Side-chain substitutions in a minibinder against a Campylobacter YopX family protein

The surface this binder covers on its target, a YopX family protein from Campylobacter, runs across strands, their adjoining loops and a helical stretch. It mixes exposed hydrophobic side chains with several acidic ones. The binder has 65 residues and meets it with two helices. All structures and binding effects here are computed predictions, not experimental measurements.

Target sequence: MKLKDFDFRIWTGNKFTKQNDFKGYANGLDEYVCEIELWTGYFDKNGNKIYENDILKNVFLDEIYYITRNDTYKLVEIIIYDKDCSNNLYREKESAGIRLLEIFGSNKNMSVIGNIHENADLLGE

Starting binder: PSPARRAELEAEEVELVAQYKDHKRNFRHFLWAGEQDKDDVDENFMEIQATYLRQRSEILKGLRQ

Modelled complex:
Amino acid sequence: MKLKDFDFRIWTGNKFTKQNDFKGYANGLDEYVCEIELWTGYFDKNGNKIYENDILKNVFLDEIYYITRNDTYKLVEIIIYDKDCSNNLYREKESAGIRLLEIFGSNKNMSVIGNIHENADLLGE
Amino acid sequence: PSPARRAELEAEEVELVAQYKDHKRNFRHFLWAGEQDKDDVDENFMEIQATYLRQRSEILKGLRQ
Repeated sequence: MKLKDFDFRIWTGNKFTKQNDFKGYANGLDEYVCEIELWTGYFDKNGNKIYENDILKNVFLDEIYYITRNDTYKLVEIIIYDKDCSNNLYREKESAGIRLLEIFGSNKNMSVIGNIHENADLLGE
Repeated sequence: PSPARRAELEAEEVELVAQYKDHKRNFRHFLWAGEQDKDDVDENFMEIQATYLRQRSEILKGLRQ
């Protein structure tokens, strides 16, 4: 399996860059805060690919999802945010796995509204 | 609204939102478990959601008066 067979994006610490502009996964990375963010295999309702570190809106349930990775188990972990009566976001105690995107129909009910690097304010944190 | 009426409406909204959050958690659980017919689970939740939105809209309308 070659690197070109993976779909991912790269956060350099200050901008996204394309896979082709990256000269190999480890080349020069110790000089930058670079994050490799894998495509989840799912699309949102507008046809956008959903990547790790994306922030989604579930327009049906009126919830916010932060797509992250649990470093302990190396699995996608989806943090669910909901609103209280004062429209303040709060984090649900239990997270979900990647199957939430399939079961809740990401391509019908969800929209990518940002990512953690540029839009952390969407999570109220 | 009067201070007393406002307090009543605010308490009703808190309870309604809490009940709806419990309904959403149950909806996620039933879909995740996959033991029930998905169309029935979806239809039941859509009715719960419609009732919630209607009831919350009435509370918010009262708070604006």

Each step alters the baseline, meaning the best design so far, and is compared with it.

Step 1. Val14 to Ala and Lys24 to Thr are made together in binder helix 1. Val14 rests against target Cys85, while Lys24 lies against target Leu61, hydrogen-bonds to its backbone and forms salt bridges with Glu63 and Asp82. The result is predicted to be a poorer binder than the baseline. No reliable complex emerges. Threonine probably cannot replace lysine's reach and charge, but the two substitutions cannot be judged separately.

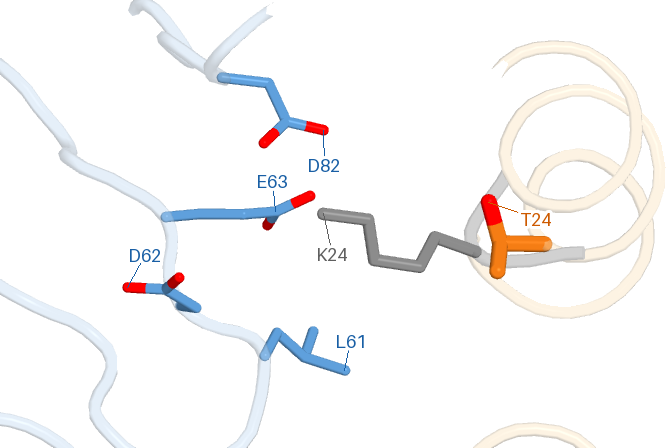
Lys24 to Thr, overlaid on the earlier pose, with the old side chain gray, the new one orange and target Leu61, Asp62, Glu63 and Asp82 blue. The close-ups each come from a single predicted structure, whose polar contacts are dashed; only those that persist from model to model count as bonds in the text.

Step 2. Gln49 to Trp and Arg56 to Val alter binder helix 2. Gln49 hydrogen-bonds to the backbone of target Phe60, and Arg56 only grazes target Asp84 and Cys85. The pair is expected to make the binder less potent. Its placement becomes uncertain, and either the lost hydrogen bond or valine's low helix propensity could contribute.

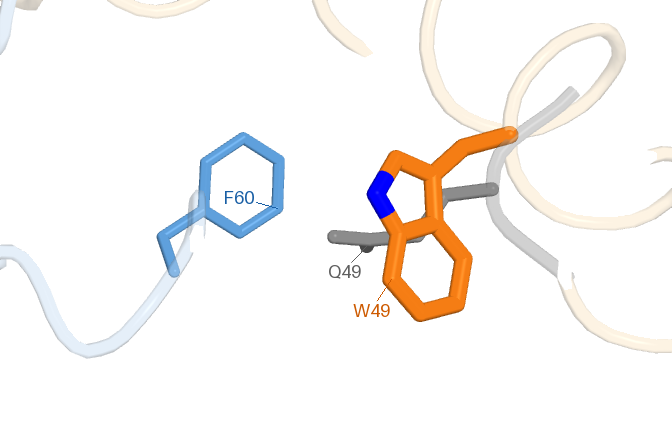
Gln49 to Trp, superimposed on the earlier pose beside target Phe60.

Step 3. Phe45 to Pro replaces a helix 2 ring that sits against target Phe60 and Leu61. For this variant, the computed strength of binding shrinks. There is no dependable pose, but proline presumably both gives up hydrophobic contact and disturbs the helix.

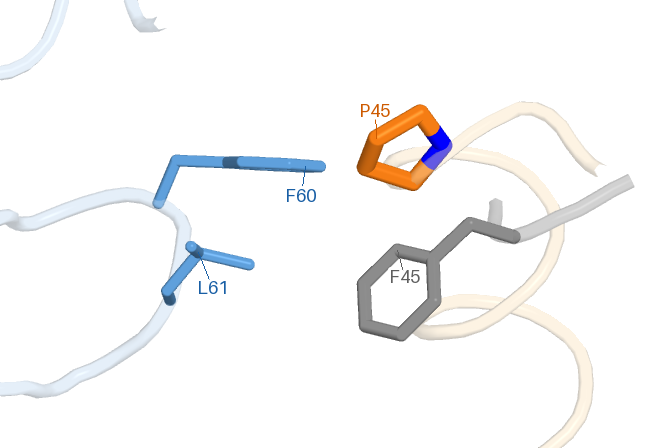
Phe45 to Pro, with target Phe60 and Leu61.

Step 4. Asp42 to Thr changes a helix 2 residue with no consistent target contact. The prediction is a better binder, and it becomes the baseline. Thr42 makes no consistent contact either, so the contacts do not explain the gain. Removing a negative charge near an acidic target is one possibility.

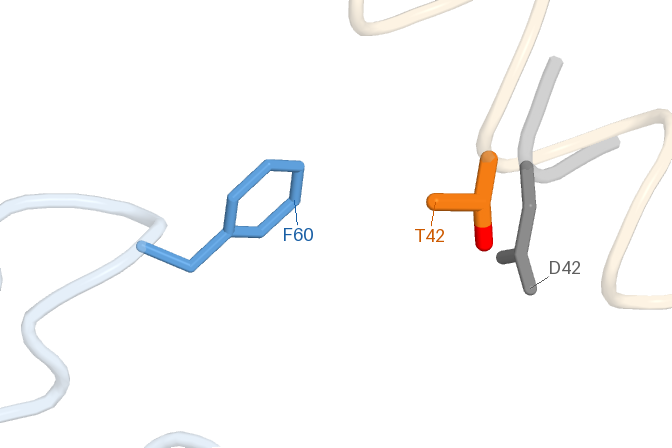
Asp42 to Thr, with target Phe60.

Step 5. Arg28 to Asn shortens a helix 1 side chain that forms salt bridges with target Glu63 and Glu92 and leans on Phe104. This renders the binder far less potent in the prediction, with no clear docking position. Asparagine is short and neutral, so it probably supplies neither the charge pairing nor the contact with the ring.

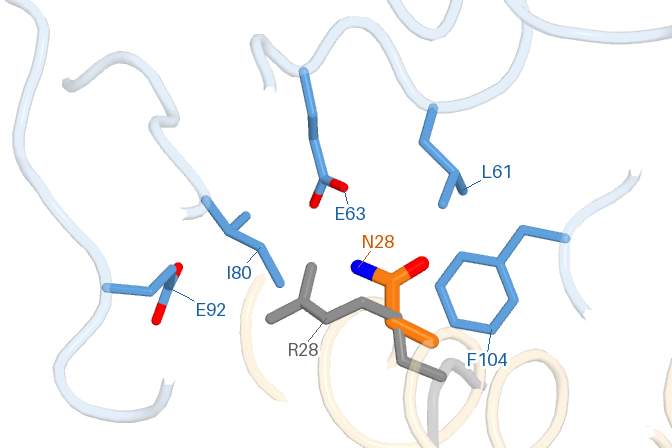
Arg28 to Asn, overlaid on the earlier pose among target Leu61, Glu63, Ile80, Glu92 and Phe104.

Step 6. Leu31 to Phe enlarges a helix 1 residue that touches target Phe104. Predicted binding weakens. The new ring meets target Ile103 instead. Binder Phe27 picks up target Phe104, and binder Arg28 gains target Ile80 but loses its salt bridge to Glu92. The extra bulk seems to shift the neighbouring contacts unfavorably.

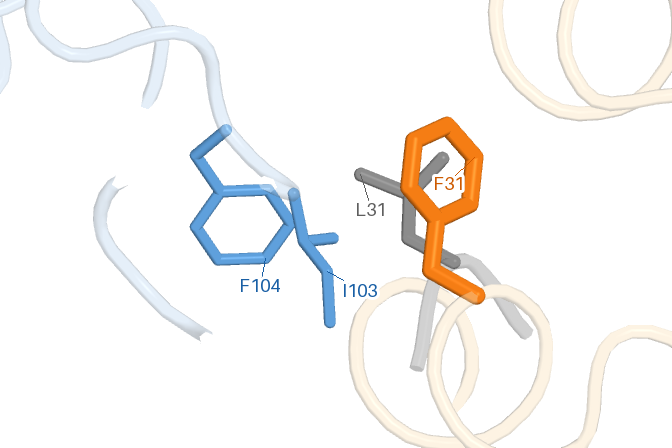
Leu31 to Phe, with target Ile103 and Phe104.

Step 7. Arg28 to Gly removes the binder side chain that engages target Glu63, Glu92 and Phe104. The variant is modelled as a far poorer binder than the baseline and cannot be placed reliably. Glycine offers nothing in place of those interactions and may also loosen the helix.

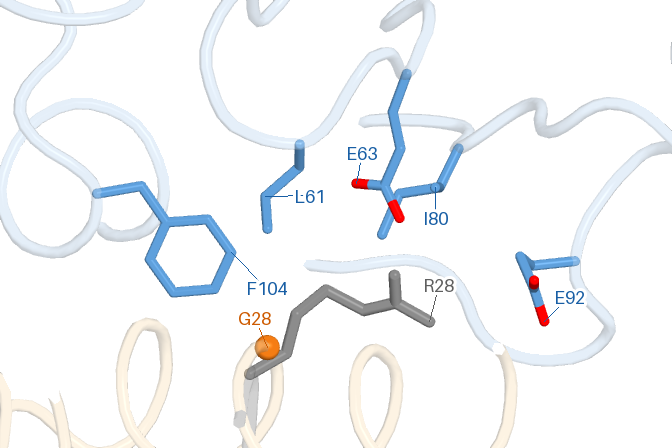
Arg28 to Gly, laid over the earlier pose with target Leu61, Glu63, Ile80, Glu92 and Phe104.

Step 8. Arg28 to His and Leu31 to Trp change two binder residues that share target Phe104, with Arg28 also pairing with Glu63 and Glu92. Together they are predicted to render the binder far less potent. No trustworthy pose results. Histidine is shorter than arginine and mostly neutral, and tryptophan may crowd the target helix, but their shares of the loss are unknown.

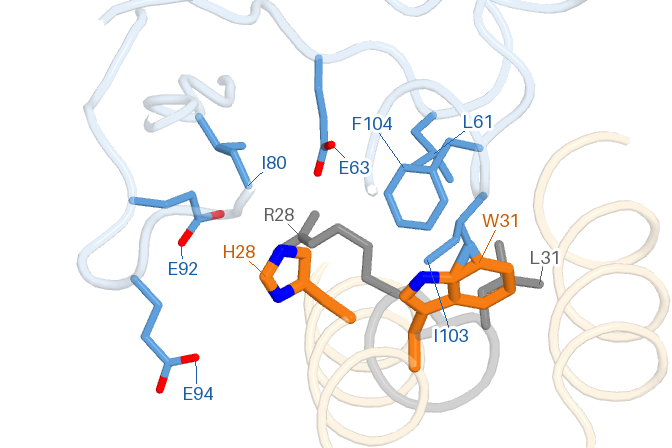
Arg28 to His and Leu31 to Trp, with target residues including Glu63, Glu92, Ile103 and Phe104.

Step 9. Trp32 to Ala trims a helix 1 ring that covers target Arg99, Leu100 and Ile103. The modelled strength of binding persists at about the same level, and the baseline keeps Trp32. Ala32 only brushes target Arg99 and Ile103. Binder Phe27 gains target Phe104, binder His29 hydrogen-bonds to target Glu94, and binder Arg28 trades its bridge to target Glu92 for contact with Ile80. These adjustments may offset the missing ring, or the ring may contribute less than its size suggests.

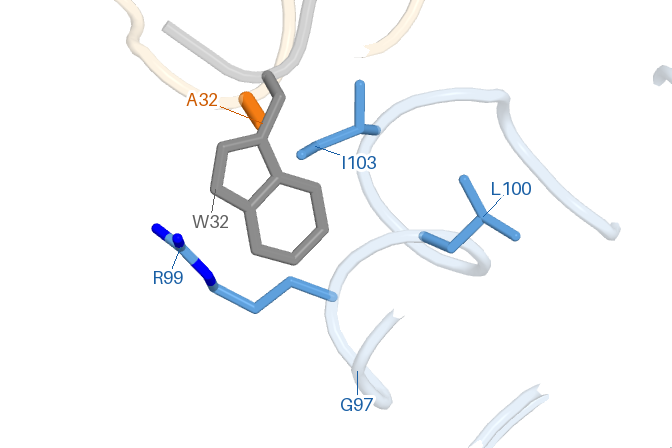
Trp32 to Ala, with target Gly97, Arg99, Leu100 and Ile103.

Step 10. Lys38 to Ile replaces a helix 2 residue that just reaches target Ile103. The variant is expected to bind more poorly than the baseline. Ile38 has no lasting target contact, while binder Leu31 gains target Ile103 and binder Trp32 loses target Leu100. These small shifts explain little, though losing a positive charge near an acidic target may matter.

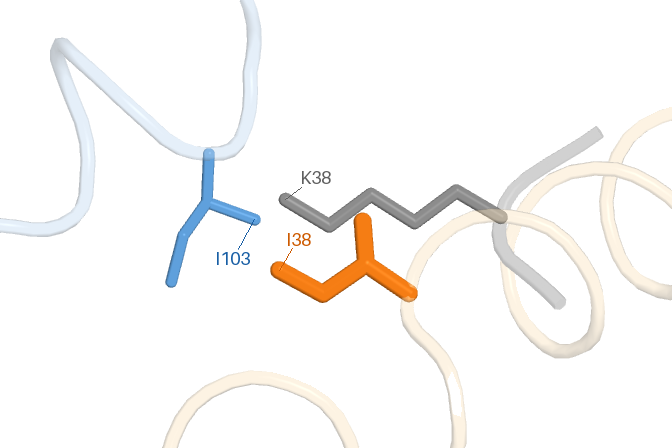
Lys38 to Ile, with target Ile103.

Step 11. Leu31 to Tyr puts a phenol ring where the binder's leucine meets target Phe104. It lowers the binder's predicted potency. Tyr31 contacts target Ile103 and Phe104 and hydrogen-bonds to the Ile103 backbone, and binder Phe27 also reaches Phe104, but binder Arg28 loses its bridge to target Glu92. That bridge also disappears in step 9 without evident cost, so a poor fit for aromatic rings at position 31 may be the better explanation.

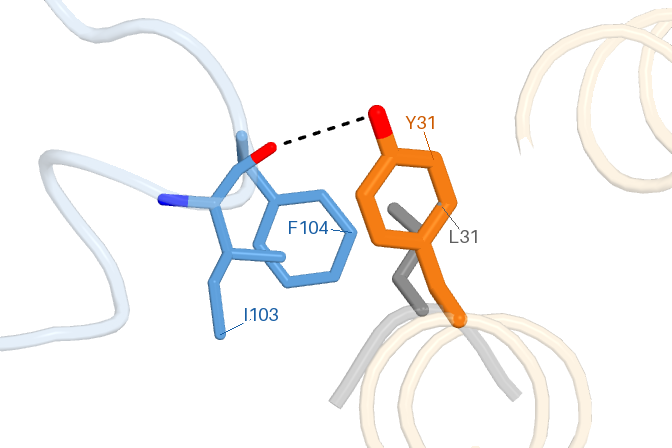
Leu31 to Tyr, with target Ile103 and Phe104.

Step 12. Phe27 to Trp enlarges a helix 1 ring lying against target Phe60 and Leu61. Computed binding strength falls. Trp27 keeps Leu61 and reaches target Phe104 but leaves Phe60, as does binder Met46. Binder Leu31 and Trp32 gain target Ile103 and Ala96, respectively. Those additions apparently do not make up for thinner coverage of Phe60.

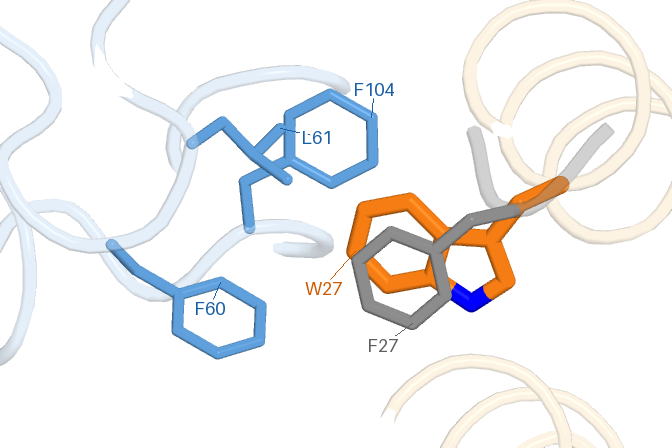
Phe27 to Trp, with target Phe60, Leu61 and Phe104.

Step 13. Phe45 to Val puts a small branched side chain at the binder's contact with target Phe60 and Leu61. The prediction is a far poorer binder than the baseline, with no settled pose. Valine is hydrophobic, but it is probably too short to cover this loop and is less suited to a helix.

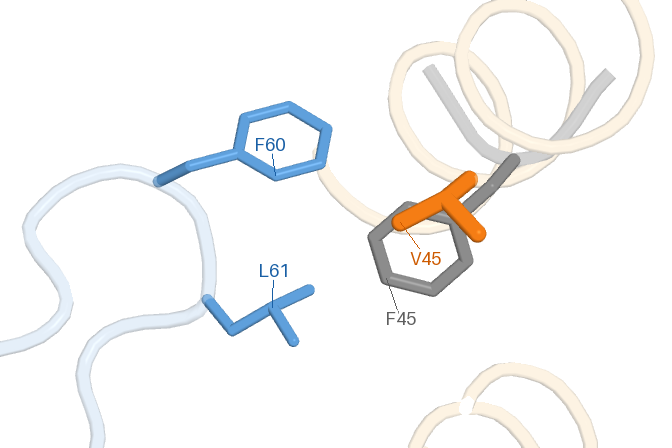
Phe45 to Val, with target Phe60 and Leu61.

Step 14. Phe45 to Tyr adds a hydroxyl to the same binder ring over target Phe60 and Leu61. This is modelled to make the binder less potent. Tyr45 keeps both contacts, and binder Lys24 adds packing against target Glu63, so the contacts do not account for the drop. Partly burying the hydroxyl may carry a cost.

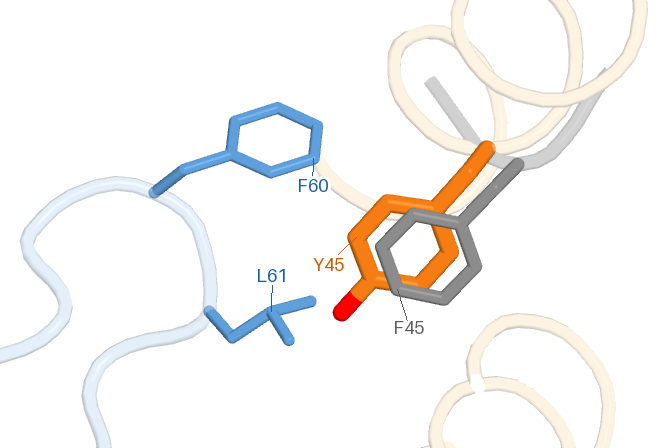
Phe45 to Tyr, with target Phe60 and Leu61.

Step 15. Lys21 to Ser shortens a helix 1 residue that lies along target Tyr90 and hydrogen-bonds to it and to the backbone of target Lys83. The predicted strength of binding grows, and Ser21 joins Thr42 in the baseline. Serine hydrogen-bonds to target Asp82 and Tyr90. Binder Val17, Arg28 and Leu31 gain target Asp84, Ile80 and Ile103, respectively, which suggests that a small polar residue lets the helix settle closer.

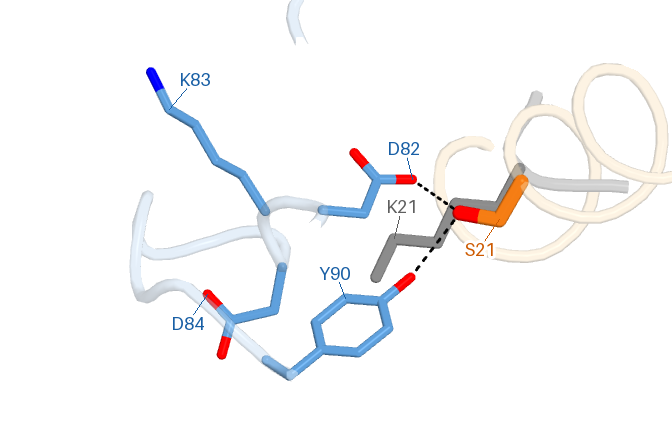
Lys21 to Ser, with target Asp82, Lys83, Asp84 and Tyr90.

Step 16. Glu13 to Leu and Phe30 to Glu both fall in helix 1. Glu13 touches target Cys85, and Phe30 has no regular target partner. The variant is predicted to be a better binder, and both substitutions enter the baseline. Leu13 stays on Cys85, and Glu30 also lacks a regular partner. Binder Phe27 gains target Phe104, while binder Arg28 gains target Leu100 and a salt bridge to Glu94, giving up Glu63. Binder Lys38 loses a hydrogen bond to the target Ile103 backbone. Leucine may suit the fairly nonpolar cysteine better than glutamate does, but neither substitution is tested alone.

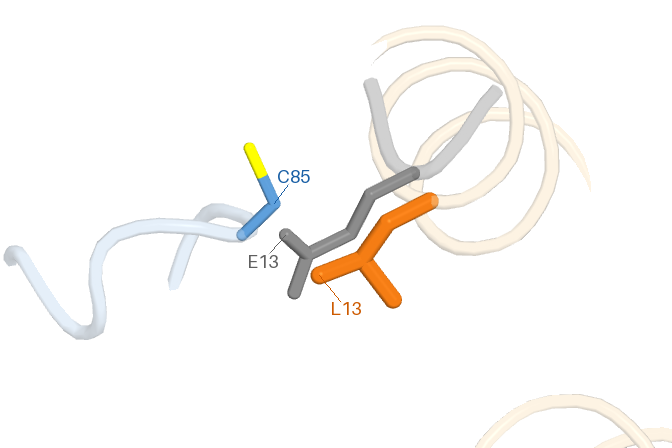
Glu13 to Leu, with target Cys85.

Step 17. Trp32 to Ala comes with Met46 to Glu. Binder Trp32 now rests on target Gly97, Arg99 and Ile103, with a hydrogen bond from its backbone to Arg99, and Met46 in helix 2 touches target Phe60. The pair is expected to render the binder far less potent. The binder docks differently, with Ala32 making no stable contact and Glu46 against target Cys85. Given step 9, a charge beside Phe60 is a plausible cause, but the baseline has changed since then and Met46 to Glu is not isolated.

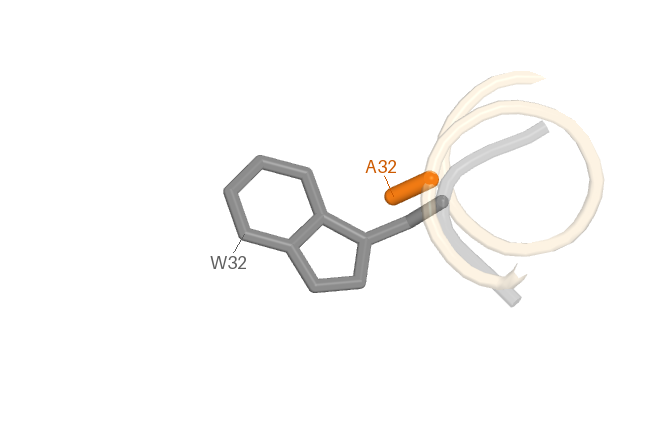
Trp32 to Ala, with the old binder overlaid on the new pose and no target residue near enough to draw.

Step 18. Phe27 to Leu and Arg28 to Ala shrink adjacent binder residues. Phe27 contacts target Phe60, Leu61 and Phe104, while Arg28 lies against target Ile80, Leu100 and Phe104 and pairs with Glu94. Computed binding strength drops sharply, and no convincing complex forms. The loss fits the other Arg28 variants, although the smaller side chain at position 27 may contribute too.

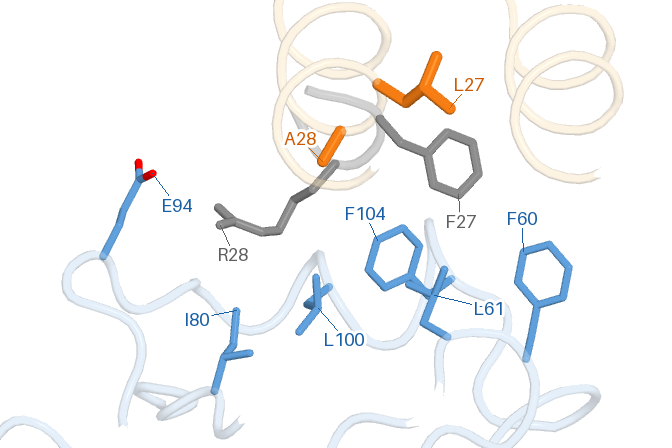
Phe27 to Leu and Arg28 to Ala, overlaid on the earlier pose with target Phe60, Leu61, Ile80, Glu94, Leu100 and Phe104.

The best design overall is that of step 16, carrying Glu13 to Leu, Lys21 to Ser, Phe30 to Glu and Asp42 to Thr. It is predicted to bind far better than the starting binder, and its interface is modelled with confidence.

Final binder: PSPARRAELEAELVELVAQYSDHKRNFRHELWAGEQDKDDVTENFMEIQATYLRQRSEILKGLRQ

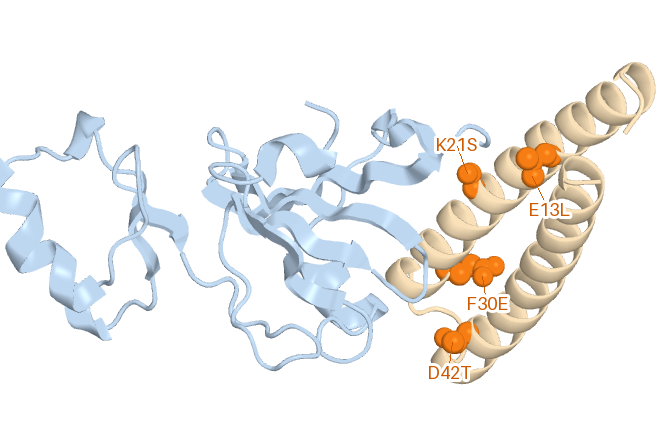
The whole final complex, with the target pale blue, the binder pale orange and the side chains that differ from the start as orange spheres.

Against this target, the predictions favor hydrophobic cover for the loop at Phe60 and Leu61, supplied by binder Phe27, Phe45 and Met46. Phenylalanine does better than every alternative tried at 27 and 45. They also favor arginine at binder position 28, where a long, positive side chain can lie against target Phe104 and still reach a glutamate. Binder Lys24 and Gln49 hydrogen-bond to the loop's backbone and look worth keeping, though each is changed only as part of a pair.

Elsewhere on the binder, the predictions prefer a small hydrogen-bonding serine at 21, facing target Asp82 and Tyr90, leucine at 31 against the target helix, and threonine over aspartate at 42. Leu13 and Glu30 are favored as a pair, while the ring of Trp32 appears dispensable in the one design where it is removed alone. They argue against shortening Arg28, putting aromatic rings at 31, replacing Lys38 with isoleucine and, less certainly, placing an acid at 46. Added contacts alone are a poor guide, since several variants gain them and are still predicted to bind more weakly.